A phenylalanine on a strand of the target sits in the middle of the site, with a helix bearing methionine, histidine and arginine alongside. The target is a DUF2007 domain-containing protein from a Flavobacteriales bacterium, possibly just one domain of it, and the binder is a nanobody, numbered sequentially along its chain. All structures and binding outcomes here are computed, and none has been measured.

Target: MGNWTLIFSAGSPHEAEMVRGRLEEHGINAVVMDQGSRLYPPLADVGVYVEPDHAVRAMHILRNSSEA

Starting binder: QVQLVESGGGVVQTGDSLMLSCTVSGHTVSRLSAGWFRQTPRKQREFVAAISALDDSTIYGNSVKGRFTVSRDNAKNMVYLRMNSLKPEDTAVYFCAVTNLVYVTDEDESYFSYWGQGTQVTVSS

Co-folded model of the target and the binder:
């Protein structure tokens, strides 16, 4: 419900919860939702959603850290 | 898990066209954003193009805008780079890359988590 938008397609529920935790550490509320169908054995497809006005900042936070 | 294999590189002449392919395994490409980068021996890796999973929006590096097109085929789980009007300056190793982020808004390579090994493109004058 609502206008939340998908920003990250996780390979496991554990990965999705780690992503949600990282976003919430930066003050961005996130919701984890199972995107998969049970019709086939699950390709892990767990979505992380945020409110649209946080999407750009959320994706910036989630980029890989790399040393200069 | 996620693996990328580029193909389609080779030696071509100035003005030619070439299409690079990237085969993605271990995840469905429809849920990944994809990008292309290129590397010459003495320069930093340069952003070429990217396509977002969410809405298929694309962004291009300034040096290739208008000449290159990034696309994908979700049924084949593949990403493509069509390169038209090739110039000697386009000579590089081209890398395919993907990210679990469904949207790519700028050229920063740090958004991309999985990378291929690269394919060489050489453009003769």
């Amino acid at each position: 419900m609502g206008n939340w938008t998908l920003i990250f397609s996780a390979g496991s529920p554990h990965e999705a919860e780690m992503v949600r935790g990282r976003l919430e550490e930066h003050g961005i509320n996130a919701v984890v939702m199972d995107q998969g169908s049970r019709l086939y054995p699950p390709l892990a497809d767990v979505g992380v959603y945020v409110e649209p006005d946080h999407a750009v900042r959320a994706m910036h936070i989630l980029r890989n850290s790399s040393e200069a | 898990q996620v693996q990328l294999v580029e193909s389609g590189g080779g030696v071509v002449q100035t003005g030619d066209s070439l299409m690079l392919s990237c085969t993605v395994s271990g995840h469905t490409v429809s849920r990944l954003s994809a990008g292309w980068f290129r590397q010459t021996p003495r320069k930093q890796r340069e952003f070429v193009a990217a396509i977002s999973a969410l809405d298929d929006s694309t962004i291009y590096g300034n040096s290739v805008k208008g000449r290159f097109t990034v696309s994908r085929d979700n049924a084949k789980n593949m990403v493509y780079l069509r390169m038209n009007s090739l110039k000697p300056e386009d000579t590089a190793v081209y890398f395919c890359a993907v990210t679990n982020l469904v949207y790519v808004t700028d050229e920063d390579e740090s958004y991309f988590s999985y990378w291929g090994q690269g394919t060489q493109v050489t453009v003769s004058s």

At the start, the binder's CDR3 pairs backbone to backbone with target Ile7 and Ser9, covers Phe8, Met59 and Leu62, and reaches Arg63 and Asn64. From CDR1, binder Arg31 forms a salt bridge with target Asp45. Each step is compared with the parent, the best design up to that point.

## Step 1: Asn100Gln/Ser110Arg

The Asn100Gln/Ser110Arg change seems to help predicted binding. In CDR3, Gln100 keeps the asparagine's hydrogen bonds to target Ser9 and its packing on Phe8. It stops packing on Ser9, but the longer side chain now hydrogen-bonds to Glu15. Arg110 lies against target Arg63 despite their like charges and adds a backbone hydrogen bond to Asn64. Either swap could supply the gain, and both enter the parent.

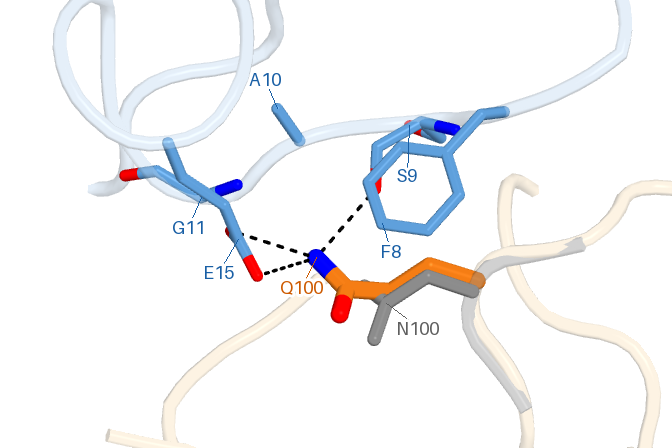
Asn100Gln (old side chain gray, new orange) with target Phe8, Ser9 and Glu15 (blue). Only one of the repeated predictions is pictured each time, with dashes for its possible hydrogen bonds; the text follows the consensus of the predictions, so the two can differ.

## Step 2: Tyr111Asp

Introducing Tyr111Asp decreases the binder's predicted affinity. The CDR3 tyrosine packs on target Arg63, and aspartate keeps that contact while adding a salt bridge, as does binder Asp106. However, binder Leu101 leaves target Phe8, and Arg110 loses a hydrogen bond to Asn64. The extra charge pairing apparently fails to pay for these shifts, and Tyr111 stays.

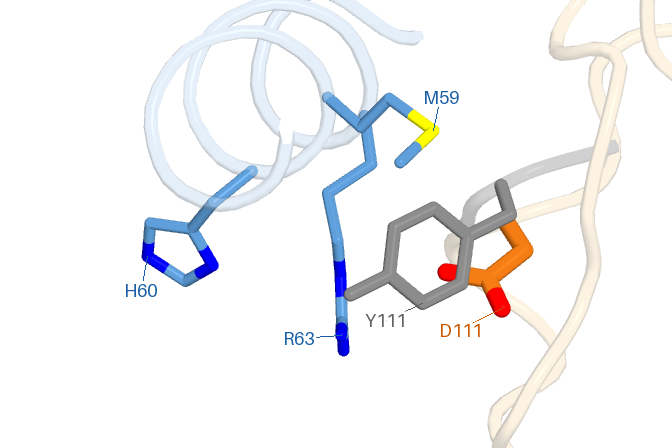
Tyr111Asp with target Met59, His60 and Arg63.

## Step 3: Phe112Leu

Bottom line on Phe112Leu: far poorer predicted binding, with no reliable docked arrangement. Binder Phe112 contacts target Asn64 through a backbone hydrogen bond, which leucine could also make, so the contacts do not explain the loss. The ring may support the shape of CDR3, and it is retained.

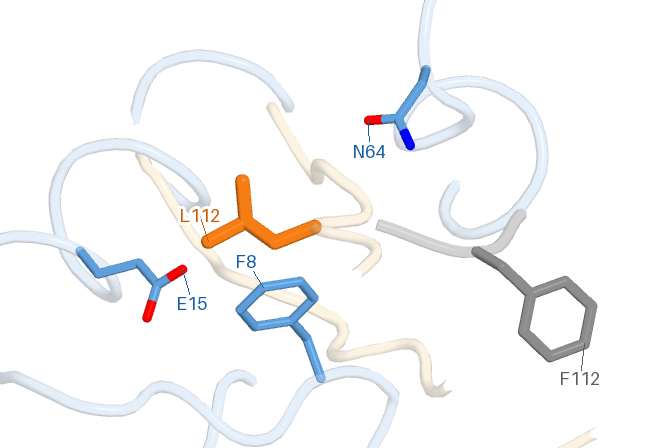
Phe112Leu laid onto the parent's pose, with target Phe8, Glu15 and Asn64.

## Step 4: Gln100Leu

If Gln100Leu is made, the binder is expected to bind worse. Leucine preserves packing on target Phe8 and backbone pairing with Ser9, but has no amide to hydrogen-bond to Glu15 or the Ser9 backbone. This spot appears to need a polar tip, and the parent keeps glutamine.

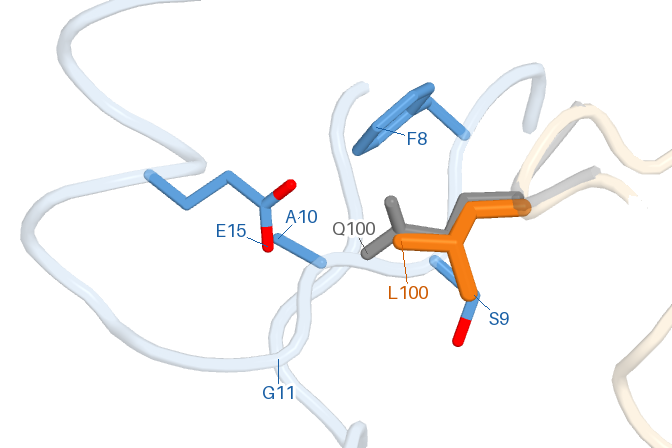
Gln100Leu with target Phe8, Ser9 and Glu15.

## Step 5: Leu101Val/Phe112Trp

The Leu101Val/Phe112Trp change seems to hurt modelled binding badly, leaving the complex unresolved. In the parent, Leu101 fills a hydrophobic patch formed by target Phe8, Met59 and Leu62. Valine has less reach, while tryptophan enlarges the ring at 112. Their effects cannot be separated here, and neither is kept.

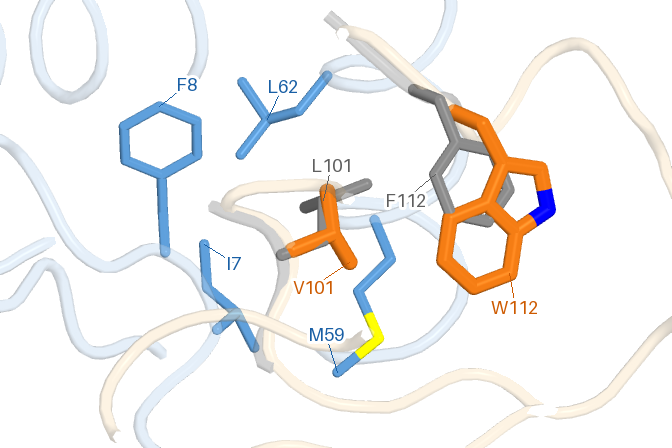
Leu101Val/Phe112Trp with target Phe8, Met59 and Leu62.

## Step 6: Leu101Phe/Phe112Met

Introducing Leu101Phe/Phe112Met sharply decreases predicted affinity, and no dependable pose emerges. Phenylalanine may crowd the patch that binder Leu101 occupies, but losing the ring at 112 could be enough, as it is in step 3. The parent stands.

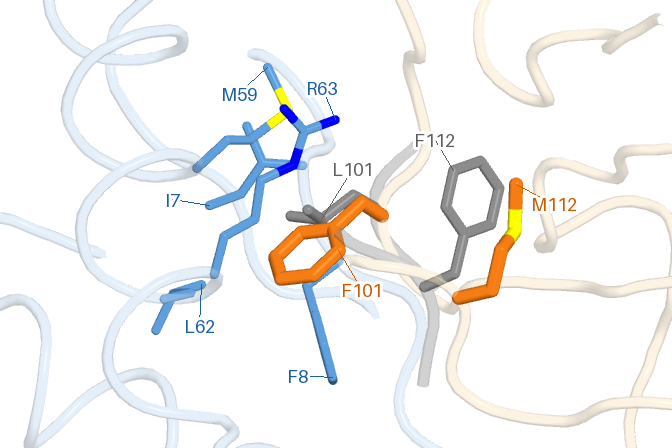
Leu101Phe/Phe112Met with target Phe8, Met59, Leu62 and Arg63.

## Step 7: Val102Ile

Bottom line on Val102Ile: poorer predicted binding. Binder Val102 pairs with the backbone of target Ile7 and packs on Leu6, Ile7 and Phe8. Isoleucine keeps everything except the Phe8 contact. Both residues favor strands, so the extra bulk is the likelier problem. Valine stays.

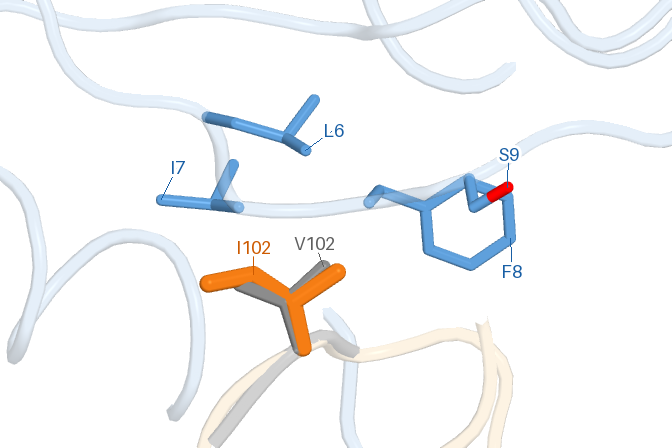
Val102Ile with target Leu6, Ile7, Phe8 and Ser9.

## Step 8: His27Leu/Leu101Pro

With His27Leu/Leu101Pro, the binder is expected to bind far worse, and its placement becomes uncertain. His27 in CDR1 only grazes target Ser9 and Leu43. Proline at 101 removes the leucine's reach and constrains the backbone between the strand-pairing residues. That makes it the likelier cause, though it is not tested alone. Both swaps are dropped.

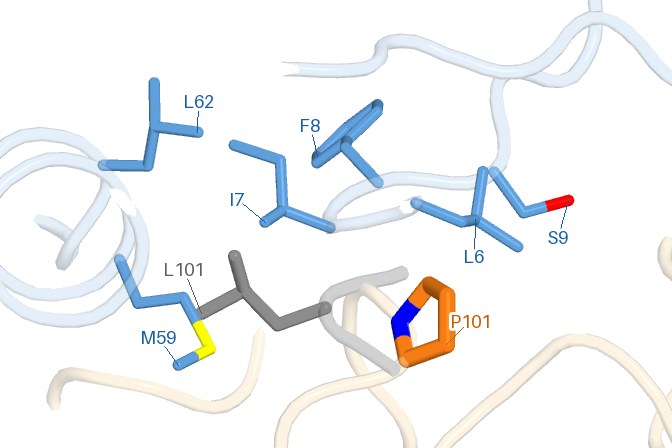
Leu101Pro laid onto the parent's pose, with target Phe8, Met59 and Leu62.

## Step 9: Leu101Lys

The Leu101Lys change seems to hurt greatly, and the prediction finds no convincing complex. Lysine would bring a charge into the oily patch of target Phe8, Met59 and Leu62, near the positive Arg63. The cost of burying that charge plausibly explains the result, and Leu101 remains.

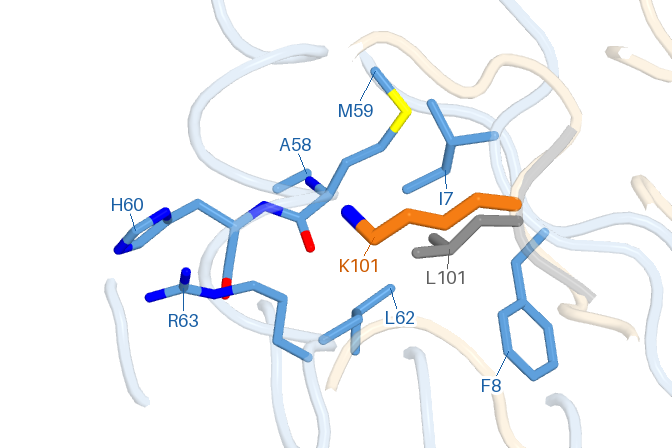
Leu101Lys laid onto the parent's pose, with target Phe8, Met59, Leu62 and Arg63.

## Step 10: Arg31His/Val102Phe

Introducing Arg31His/Val102Phe lowers computed affinity. His31 still packs on target Asp45, but a hydrogen bond replaces the salt bridge. Phe102 retains the valine's contacts and spreads onto target Ser9, to which binder His27 now hydrogen-bonds. Weaker charge pairing, extra bulk or both could be responsible, and neither swap advances.

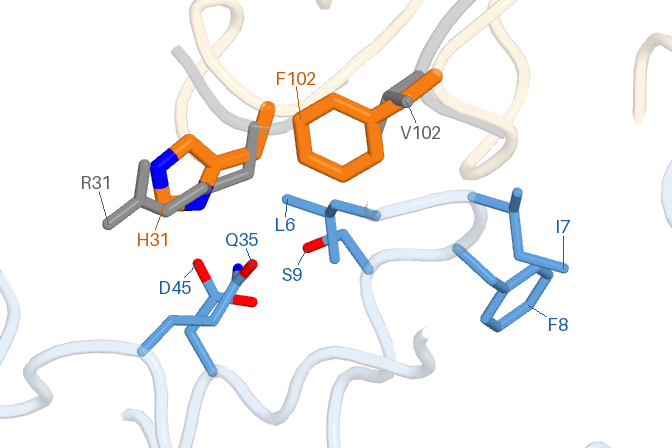
Arg31His/Val102Phe with target Leu6, Ile7, Phe8, Ser9 and Asp45.

## Step 11: Tyr111Phe

Bottom line on Tyr111Phe: weaker modelled binding. Without its hydroxyl, the ring packs on target Met59 and His60 as well as Arg63, while binder Arg110 loses a hydrogen bond to Asn64. That bond also disappears with Asp111, suggesting that tyrosine helps position this stretch of CDR3. The parent is unchanged.

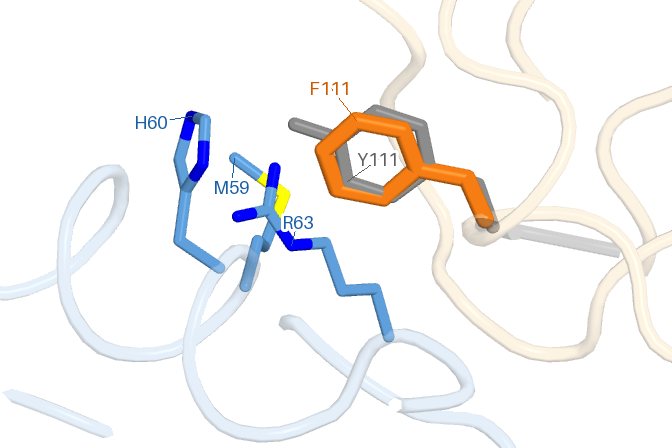
Tyr111Phe with target Met59, His60 and Arg63.

## Step 12: Gly26His/Leu101Val

If Gly26His/Leu101Val is made, the binder is predicted to bind worse. Gly26 in CDR1 brushes target Leu43, whereas histidine finds no lasting contact. Val101 holds target Phe8 and Met59 but falls short of Leu62, and binder Asp108 gains packing on Arg63. Either swap may be costly, and both are discarded. Since a pose survives with Val101 here, Trp112 probably contributes to the larger loss in step 5.

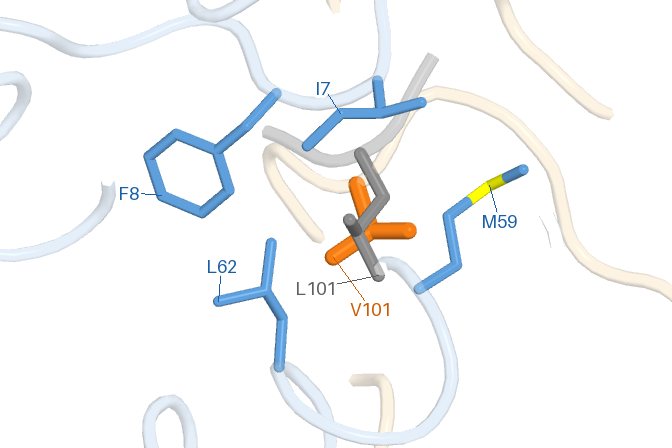
Leu101Val with target Phe8, Met59 and Leu62.

## Step 13: Arg31Thr

The Arg31Thr change seems to do heavy damage to predicted binding. Short, neutral threonine loses the packing and salt bridge with target Asp45 and only skims Ser9. Over in CDR3, Arg110 and Phe112 lose their hydrogen bonds to target Asn64. The CDR1 salt bridge may therefore steady the whole binder, and Arg31 stays.

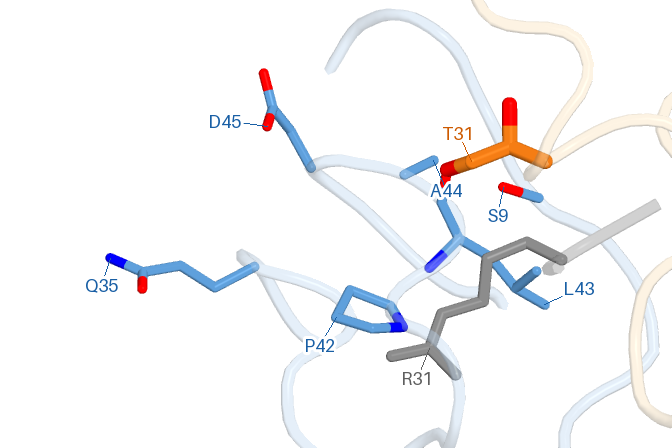
Arg31Thr with target Ser9, Leu43 and Asp45.

## Step 14: Thr105Pro

Introducing Thr105Pro increases predicted affinity. The CDR3 threonine has no persistent target contact, whereas proline packs on target Met59. Binder Tyr111 also gains packing and a hydrogen bond with His60. Proline probably both adds nonpolar surface and stiffens the loop in a useful shape. This design becomes the parent.

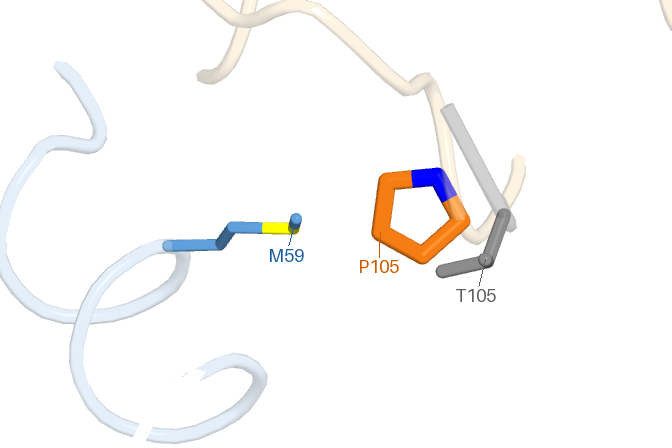
Thr105Pro with target Met59.

## Step 15: Val102Phe

Bottom line on Val102Phe alone: much poorer predicted binding. As in step 10, the ring keeps the valine's contacts with target Leu6, Ile7 and Phe8 and adds Ser9, so the contacts do not account for the drop. Taken with Ile102, the result suggests that larger side chains fit this strand poorly. Val102 is kept.

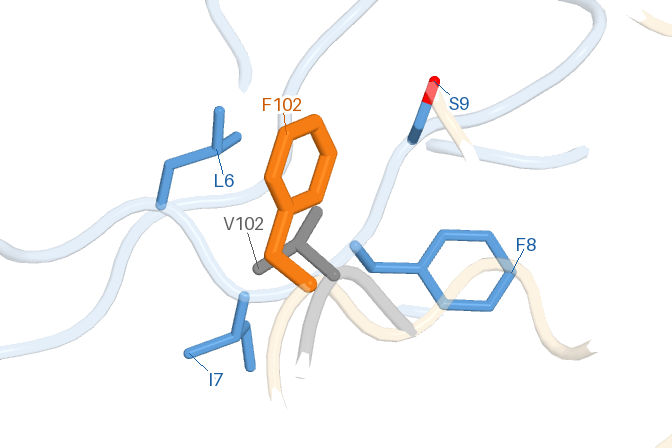
Val102Phe with target Leu6, Ile7, Phe8 and Ser9.

## Step 16: Tyr103Arg

If Tyr103Arg is made, the binder is expected to bind better. Arginine packs on target Met59 as tyrosine does, presumably through its aliphatic stem, and binder Asp106 gains a hydrogen bond to target His60. Arg103 forms no salt bridge with the target, so the benefit may come indirectly from how CDR3 settles. The swap is carried forward.

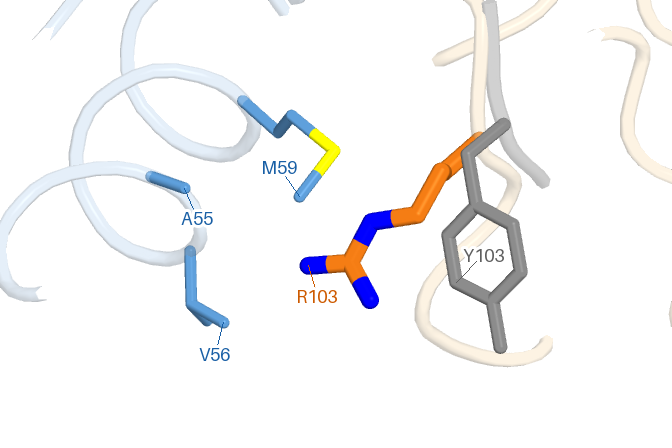
Tyr103Arg with target Ala55, Val56 and Met59.

## The resulting design

The best design carries Asn100Gln/Tyr103Arg/Thr105Pro/Ser110Arg. It is predicted to bind far better than the starting nanobody, and its interface is modelled with confidence.

Final binder: QVQLVESGGGVVQTGDSLMLSCTVSGHTVSRLSAGWFRQTPRKQREFVAAISALDDSTIYGNSVKGRFTVSRDNAKNMVYLRMNSLKPEDTAVYFCAVTQLVRVPDEDERYFSYWGQGTQVTVSS

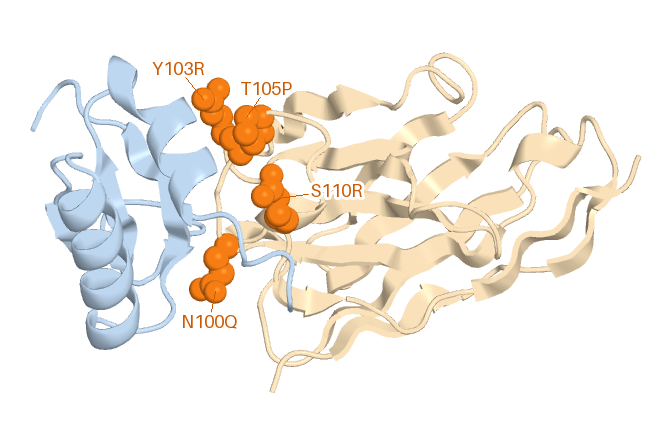
The final complex, with the target pale blue, the binder pale orange and side chains that differ from the start as orange spheres.

## What this target wants

The predictions favor a CDR3 that pairs with the target's strand at Ile7 and Ser9. Along that stretch, the binder does best with a polar glutamine at 100 reaching Glu15, a leucine at 101 spanning Phe8, Met59 and Leu62, and a compact valine at 102.

Against the target's helix, they favor binder Arg103 and Pro105 on Met59, Asp106 and Tyr111 hydrogen-bonding to His60, and Asp108 paired with Arg63. The backbone at binder 110 and 112 holds target Asn64, with phenylalanine preferred at 112. In CDR1, Arg31 supplies a long, positive partner for target Asp45.

The predictions argue against leucine at 100 or 112, lysine at 101, extra bulk at 102, a short neutral residue at 31, and replacing Tyr111 with aspartate or phenylalanine. An added salt bridge or wider packing is no assurance of better predicted binding, particularly when existing contacts slip.